Editing a minibinder against a Motilibacter BON domain-containing protein

The target is a BON domain-containing protein from Motilibacter, possibly a single domain of it.

Target sequence: MSNWLTTARGNLVNLEQCVSIYVEQVPSDGAWGLRAEVVAGPANTVLGLGRFADEASARLALDAVRKRVAGLTSAHLDLRDEPSNW

Starting minibinder: SLERRAARIVARRTPSERVDLIELLWDEFEEAAEAGPFGGMKSEADAREVRRLLQEASSPGSSSAQIPGIIRRVVRLNPAGSEAALRRAQ

Backbone model:
């Protein structure tokens, strides 16, 4: 079963192609980004999966991704919800 | 020029810092779009092109080599919002 996620910007990402998925605070505005390192040719790159107003919201989103990847949930994960309410 | 500076800044940023800048460009574009139908851009077509370019820059399929050119186009079409985003990125 493919593990796909819809990012906050509406792109589909195959979670099985992610090398790592992590939370990182954005230095310029203090927002919290959920990020993925993905294979993109000869070098990896980073995608923004979602952006959140606080660390707790970002970490809940990461936990949802973890559960989906681990097969603990089956619903499609769609991060286009309002960032401050995740 | 602003667009050339923006492309240079993006080219020298880490992948995470590039995501940061692209998100700031989105924020300023969306704020401008809420203020009016063209958001201070010259036309609705320009606003649609900026949205398309930002979506492309956020896409899993865009290579790091393509991003500076995309950003130059965004800066050309939305100079006020892009300048604000670049200031916030510094």
């Amino acid at each position: 079963m493919s593990n796909w996620l819809t990012t906050a910007r509406g792109n589909l990402v195959n979670l099985e192609q992610c090398v790592s998925i992590y939370v990182e605070q954005v230095p310029s505005d203090g927002a919290w980004g959920l990020r993925a390192e993905v294979v993109a040719g000869p070098a990896n790159t980073v995608l923004g999966l979602g952006r959140f107003a606080d660390e707790a919201s970002a970490r809940l989103a990461l936990d949802a991704v973890r559960k989906r990847v681990a097969g603990l949930t089956s619903a499609h994960l769609d991060l286009r919800d309002e960032p401050s309410n995740w | 020029s602003l667009e050339r500076r923006a492309a240079r800044i993006v080219a020298r940023r880490t992948p995470s810092e590039r995501v940061d800048l692209i998100e700031l460009l989105w924020d300023e574009f969306e704020e401008a779009a809420e203020a009016g139908p063209f958001g201070g851009m010259k036309s609705e077509a320009d606003a649609r092109e900026v949205r398309r370019l930002l979506q492309e820059a956020s896409s899993p399929g865009s290579s790091s080599a393509q991003i500076p050119g995309i950003i130059r186009r965004v800066v050309r079409l939305n100079p006020a919002g892009s300048e604000a985003a670049l200031r916030r990125a510094q």

All structures here, and all verdicts on whether an edit strengthens, weakens or maintains binding, are computed rather than measured.

1. With the starting design as the baseline, what does p.Ala6Phe do to the binder?

Result: The edit is predicted to be harmless, and the baseline stays. Position 6, in helix 1, makes no lasting contact with the target as either alanine or phenylalanine, so the ring apparently has nothing to engage. A new backbone hydrogen bond between binder Ser16 and target Arg35 brings no evident benefit.

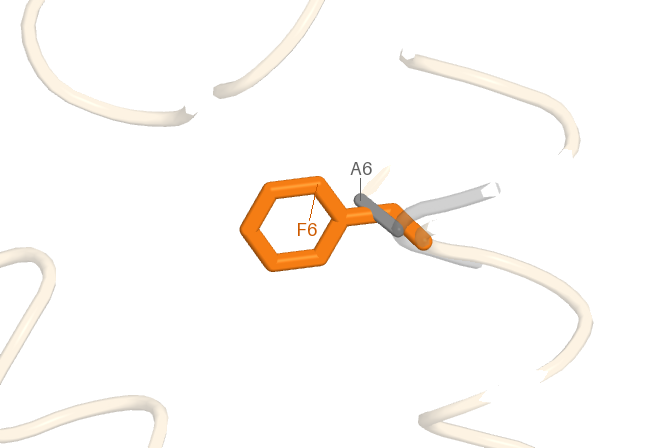
The site of p.Ala6Phe, with the old side chain gray and the new one orange; target residues, blue in these close-ups, are too distant to appear. Here and below, any dashes link polar atoms that lie close in one sampled model; the text follows the consensus of the predictions, so the two can differ.

2. How does p.Asp20Leu + p.Ser59Leu + p.Arg88Met compare with the baseline?

Result: Computed binding goes down sharply, and the mutant cannot be placed reliably on the target. In the baseline, binder Asp20 (helix 2) rests against target Val26 and forms a salt bridge with Arg35. Binder Arg88 (helix 5) pairs with target Asp29, while Ser59 (helix 3) only grazes target Asn11 and Leu47. Uncharged side chains cannot keep those salt bridges, a plausible cause, though no edit is isolated.

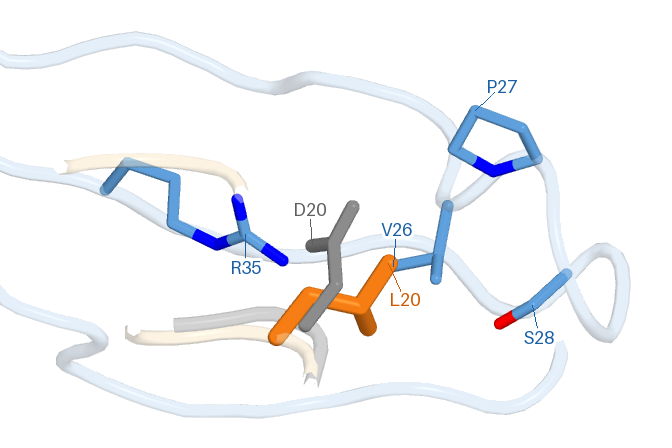
p.Asp20Leu, overlaid on the baseline pose, with target Val26, Pro27, Ser28 and Arg35.

3. What follows from p.Ser16Asn + p.Glu30Arg + p.Arg88Glu?

Result: Predicted affinity decreases greatly, leaving no dependable pose. The baseline pairs binder Glu30 (helix 2) with target Arg9, and binder Arg88 with target Asp29. Reversing both charges would turn attraction into repulsion. Asparagine may also disturb the hydrogen bond from binder Ser16 (helix 2) to target Glu24.

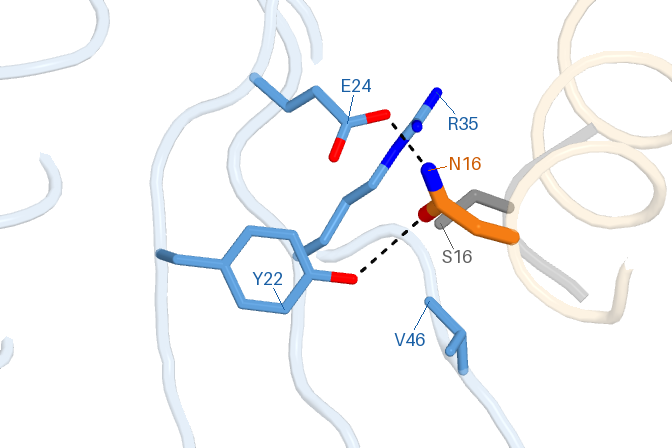
p.Ser16Asn with target Tyr22, Glu24, Arg35 and Val46.

4. How does the binder respond to p.Glu23Met + p.Leu24Met + p.Gln55Leu?

Result: This mutant is far less likely to bind, by the model, and its position is uncertain. Binder Glu23 (helix 2) forms a salt bridge with target Arg9 in the baseline, and Gln55 (helix 3) hydrogen-bonds to that arginine's backbone. Hydrophobic replacements can do neither, which may explain the drop. Binder Leu24 has only slight contact with target Ser28 and Asp29 to lose.

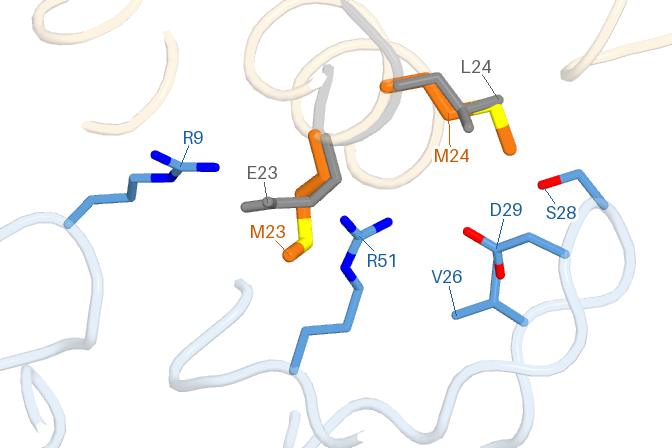
p.Glu23Met and p.Leu24Met, overlaid on the baseline pose, with target Arg9, Val26, Ser28, Asp29 and Arg51.

5. What is the effect of p.Leu24Gln + p.Ala33Glu?

Result: Predicted affinity increases, and this mutant becomes the baseline. Where leucine merely brushes the target loop at Ser28 and Asp29, binder Gln24 hydrogen-bonds to both residues. An amide suits this polar patch and is the likelier source of the gain. Binder position 33, also in helix 2, has no stable contact before or after, but its contribution cannot be excluded.

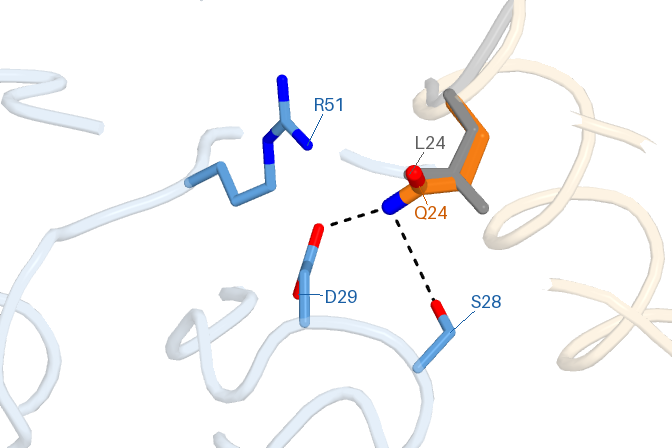
p.Leu24Gln with target Ser28, Asp29 and Arg51.

6. What happens with p.Glu23Gln + p.Asp27Asn?

Result: These edits are expected to reduce affinity severely, and no trustworthy pose emerges. In the baseline, binder Glu23 forms salt bridges with target Arg9 and Arg51, and its helix 2 neighbor Asp27 also pairs with Arg51. The amides keep roughly the same shapes, which suggests that charge is what matters. Any relief of the repulsion between Asp27 and target Asp29 fails to compensate.

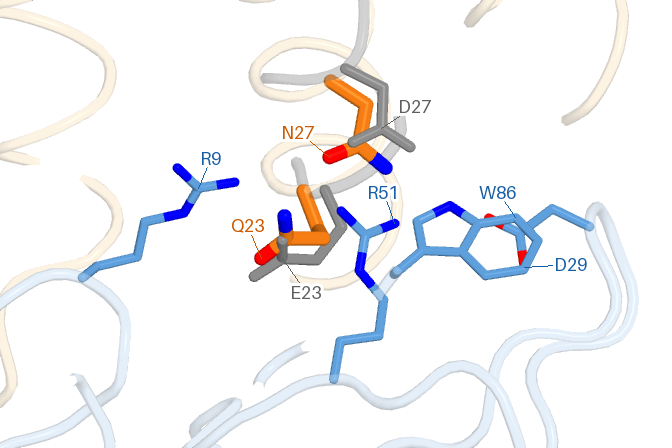
p.Asp27Asn and p.Glu23Gln, overlaid on the baseline pose, with target Arg9, Asp29, Arg51 and Trp86.

7. How does p.Trp26Glu + p.Asp27Phe fare?

Result: Computed binding goes down steeply, with the mutant's placement unresolved. Binder Trp26 (helix 2) lies against target Arg9 in the baseline, and aromatic rings are good partners for arginine. The mutant gives up that ring along with the salt bridge from Asp27 to target Arg51. Having an acid and a ring in the opposite order seems to be no substitute.

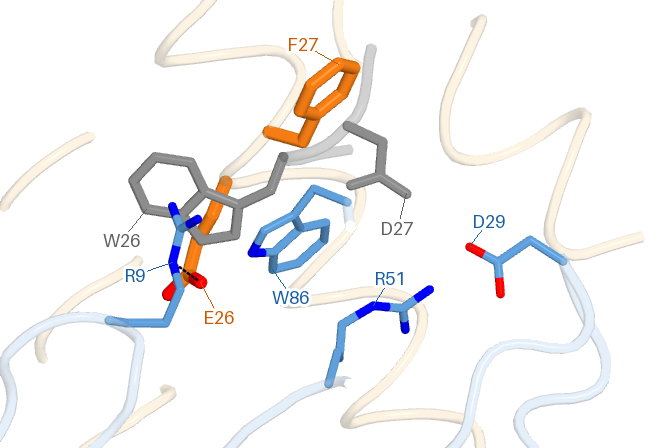
p.Asp27Phe and p.Trp26Glu with target Arg9, Asp29, Arg51 and Trp86.

8. What does p.Glu56Arg + p.Pro60Glu + p.Gly69Ala do?

Result: The mutant is much more likely to bind, by the model, and takes over as the baseline. In helix 3, binder Pro60 sits against target Asn11 and Leu47, whereas Glu60 makes a backbone hydrogen bond to Thr45. Binder Ser62, in the following loop, gains hydrogen bonds to target Thr45 and Val46, including a backbone-to-backbone bond with Val46. Binder Ser16 and Ser58 lose their bonds to target Arg35 and Asn11, respectively. Removing the rigid proline may let the loop settle along the target strand. Positions 56 (helix 3) and 69 (helix 4) make no persistent contact but could contribute indirectly.

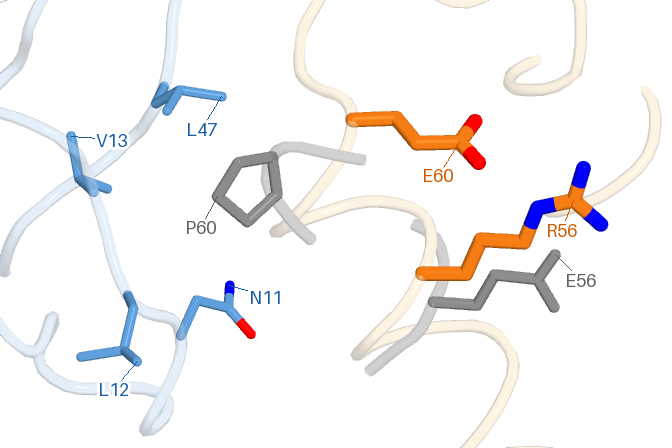
p.Pro60Glu and p.Glu56Arg with target Asn11, Leu12, Val13 and Leu47.

9. Where does p.Asp27Gln + p.Glu30Asp stand against the baseline?

Result: The pair is predicted to be harmful. Binder Asp27 has salt bridges with target Arg9 and Arg51 and a hydrogen bond to Trp86; glutamine manages only a hydrogen bond to Arg51. The shorter Asp30 still pairs with target Arg9, so the missing charge at 27 is the more probable cause, consistent with mutants 6 and 7.

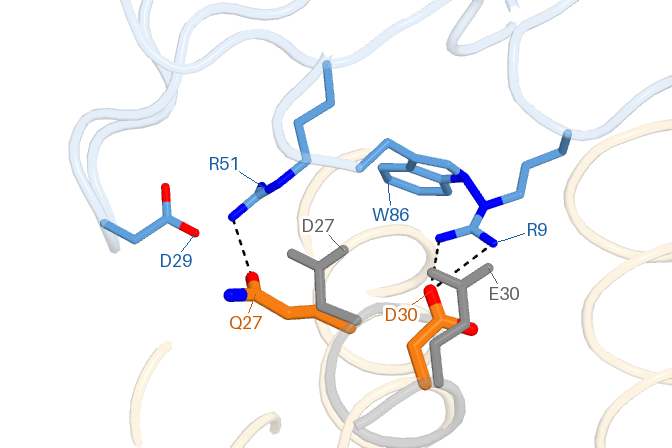
p.Asp27Gln and p.Glu30Asp with target Arg9, Asp29, Arg51 and Trp86.

10. What comes of p.Ile67Tyr?

Result: Computed binding goes up, giving a new baseline. Neither side chain at this helix 4 position keeps contact with the target. Elsewhere, binder Ser58 comes to rest on target Arg9, while Glu23 loses its salt bridge with target Arg51, and Glu60 and Ser62 lose their backbone hydrogen bonds to target Thr45. These shifts do not explain the gain; an effect on the binder's own packing is possible.

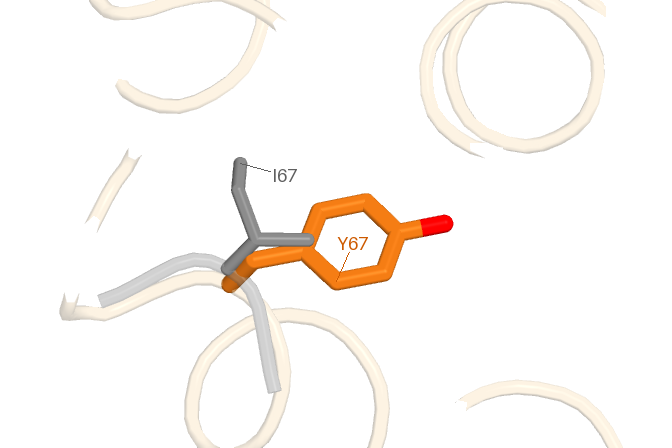
The site of p.Ile67Tyr, with no target residue near enough to be drawn.

11. How does p.Ser59Ala + p.Ser63Pro affect the design?

Result: Predicted affinity decreases substantially. Binder Ala59 sits more closely against target Asn11 than serine does. In the loop, binder Ser63 both touches and hydrogen-bonds to target Thr45, but proline keeps only the touch. Binder Glu23 also trades its salt bridge with target Arg35 for one with Arg51, and Asp27 loses its bond to target Trp86. This mutant alone cannot separate the two edits.

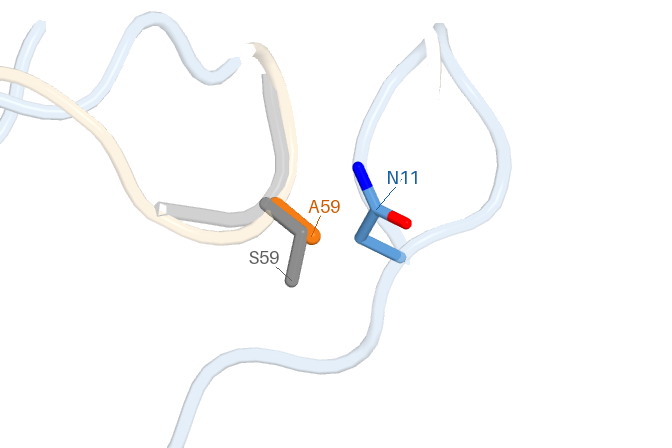
p.Ser59Ala with target Asn11.

12. What about p.Glu31Ala + p.Ser59Ala + p.Ala80Glu?

Result: Computed binding holds about level, so the edits are not kept. Binder positions 31 (helix 2) and 80 (helix 5) have no regular target partner in either form. Ala59, like serine, only skims target Asn11 and Leu47. Its tolerance here points toward the proline as the trouble in mutant 11.

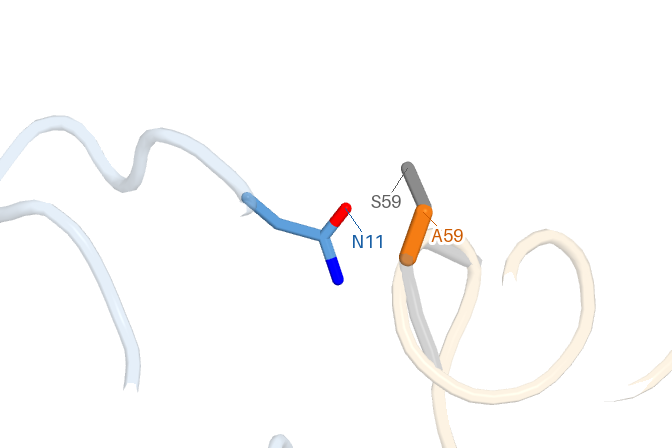
p.Ser59Ala beside target Asn11.

13. What does the model make of p.Glu23Asp + p.Glu30Ile + p.Ser62Asp?

Result: The combination is predicted to be very harmful and yields no reliable pose. Baseline Glu23 pairs with target Arg35 and lies against Arg51, and aspartate may be too short to do the same. Isoleucine cannot keep the salt bridge from binder position 30 to target Arg9. Asp62 brings a charge to where serine fits against hydrophobic target Val46. Any of these could be responsible.

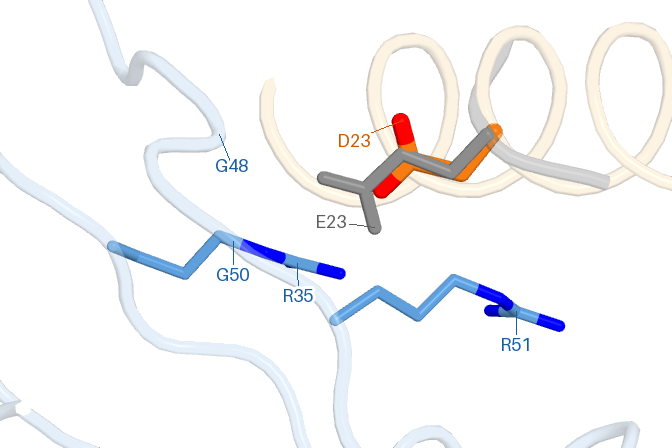
p.Glu23Asp, overlaid on the baseline pose, with target Arg35, Gly48, Gly50 and Arg51.

14. What does p.Ser63Pro do on its own?

Result: It is expected to reduce affinity greatly, enough to account for mutant 11. Proline has neither a hydroxyl nor a backbone NH; the hydrogen bond to target Thr45 disappears and little contact remains. Binder Ser62 also loses a hydrogen bond to the backbone of target Val46, and Gln24 its bond to target Asp29. The ring probably distorts the loop as well as removing a donor.

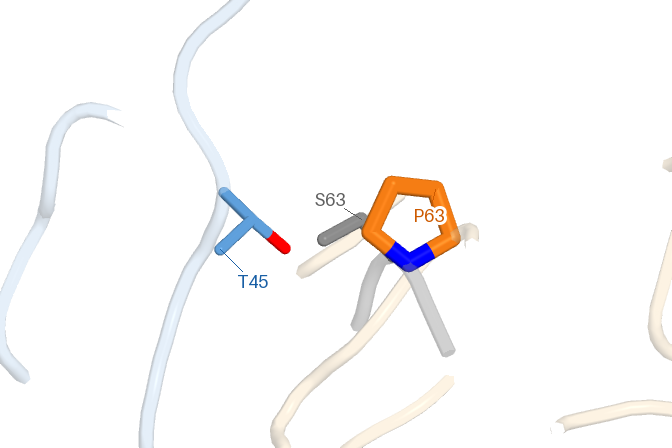
p.Ser63Pro with target Thr45.

15. How does p.Ser59Ala + p.Ala80Glu compare?

Result: Predicted affinity is essentially unchanged, and the baseline stands. Binder Ala59 again just grazes target Asn11 and Leu47, and Glu80 finds no stable partner. The likeness to mutant 12 suggests that binder Glu31 matters little too.

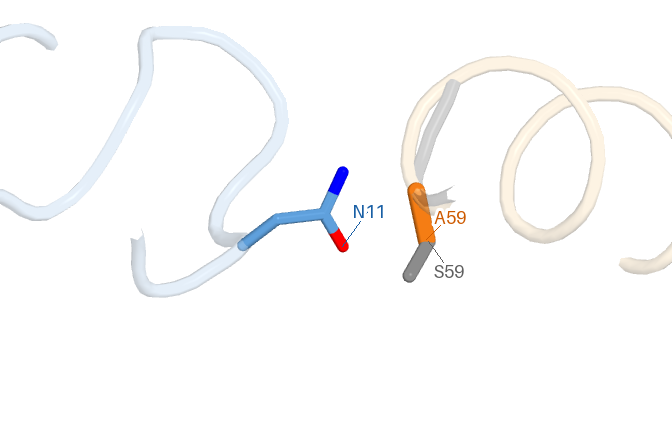
p.Ser59Ala next to target Asn11.

16. What is the outcome of p.Pro15His?

Result: By the model, the mutant is far less likely to bind. Histidine, like proline, rests on target Val46, but contacts farther along helix 2 shift. Binder Asp20 loses its salt bridge with target Arg35, and Asp27 loses packing on Arg51 and its bond to Trp86. New hydrogen bonds from binder Ser16 to target Arg35 and from Asp20 to Ser28 do not make up for this. The compact proline may help seat the helix.

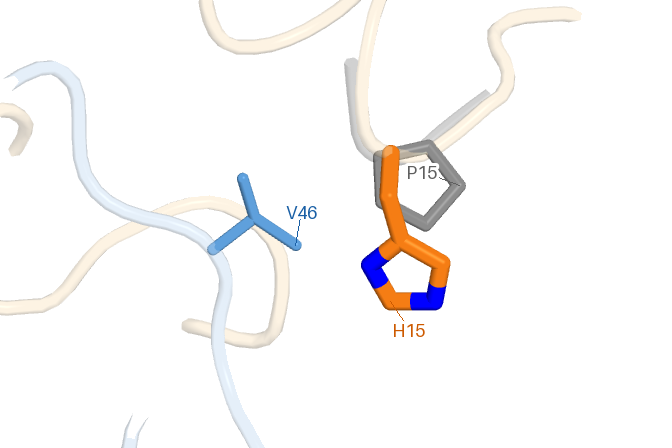
p.Pro15His with target Val46.

17. What happens with p.Ser62Phe?

Result: Computed binding goes down a long way. Binder Ser62 nestles against target Val46 and hydrogen-bonds to its backbone, whereas phenylalanine loses all of this and only brushes Thr45. Binder Glu23 also leaves target Arg35 and Arg51 for Arg9. Together with mutant 13, this suggests that the site needs a small, uncharged, polar side chain.

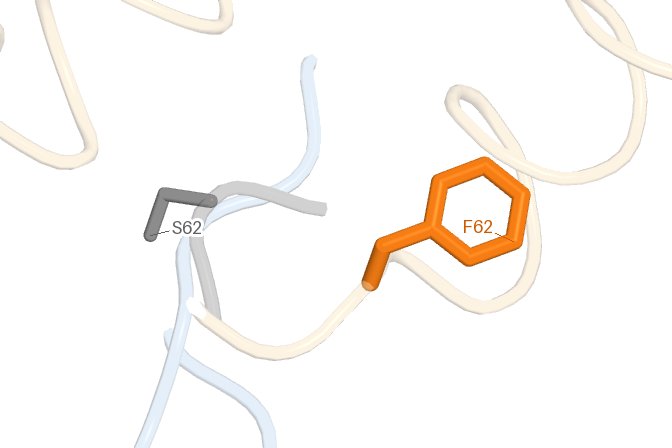
p.Ser62Phe, with the baseline binder overlaid on the mutant's pose and no target residue close enough to show.

The best design overall is mutant 10, which carries p.Leu24Gln + p.Ala33Glu + p.Glu56Arg + p.Pro60Glu + p.Ile67Tyr + p.Gly69Ala. Its predicted affinity is far above that of the starting design, and its interface is modelled with confidence.

Final sequence: SLERRAARIVARRTPSERVDLIEQLWDEFEEAEEAGPFGGMKSEADAREVRRLLQRASSEGSSSAQYPAIIRRVVRLNPAGSEAALRRAQ

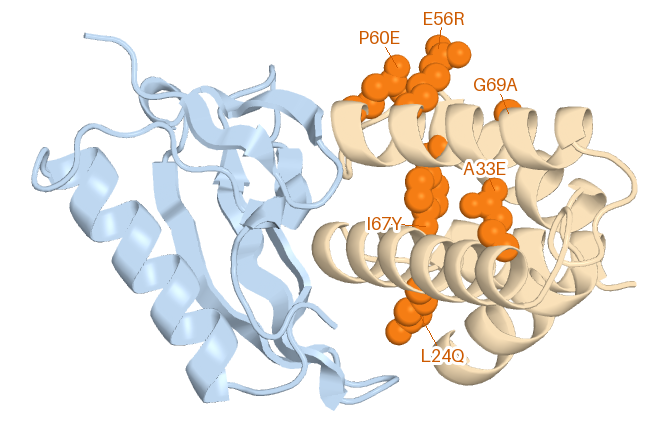
The whole final complex, with the target pale blue, the binder pale orange and side chains that differ from the start as orange spheres.

For this target, the predictions favor an acidic face on binder helix 2: Asp20 and Glu23 meet target Arg35, Asp27 meets Arg51 and Trp86, and Glu30 meets Arg9. Mutants that neutralize or reverse any of these all have lower computed binding, though each carries other edits too. Around the acids, the model favors an amide at binder position 24 for target Ser28 and Asp29, and compact Pro15 against target Val46. It also retains binder Val19 on target Arg35 and Val46, Ser16 bonded to target Glu24, and Trp26, Gln55 and Ser58 around target Arg9.

The other anchor is the binder loop, where small, polar Ser62 and Ser63 hydrogen-bond to the target strand at Val46 and Thr45. The predictions argue against bulk at 62, proline at 63, histidine at 15 and probably proline at 60. Binder positions 6, 31, 59 and 80 tolerate the edits tried, while the predicted gain from Tyr67 shows that a residue outside the interface can still matter.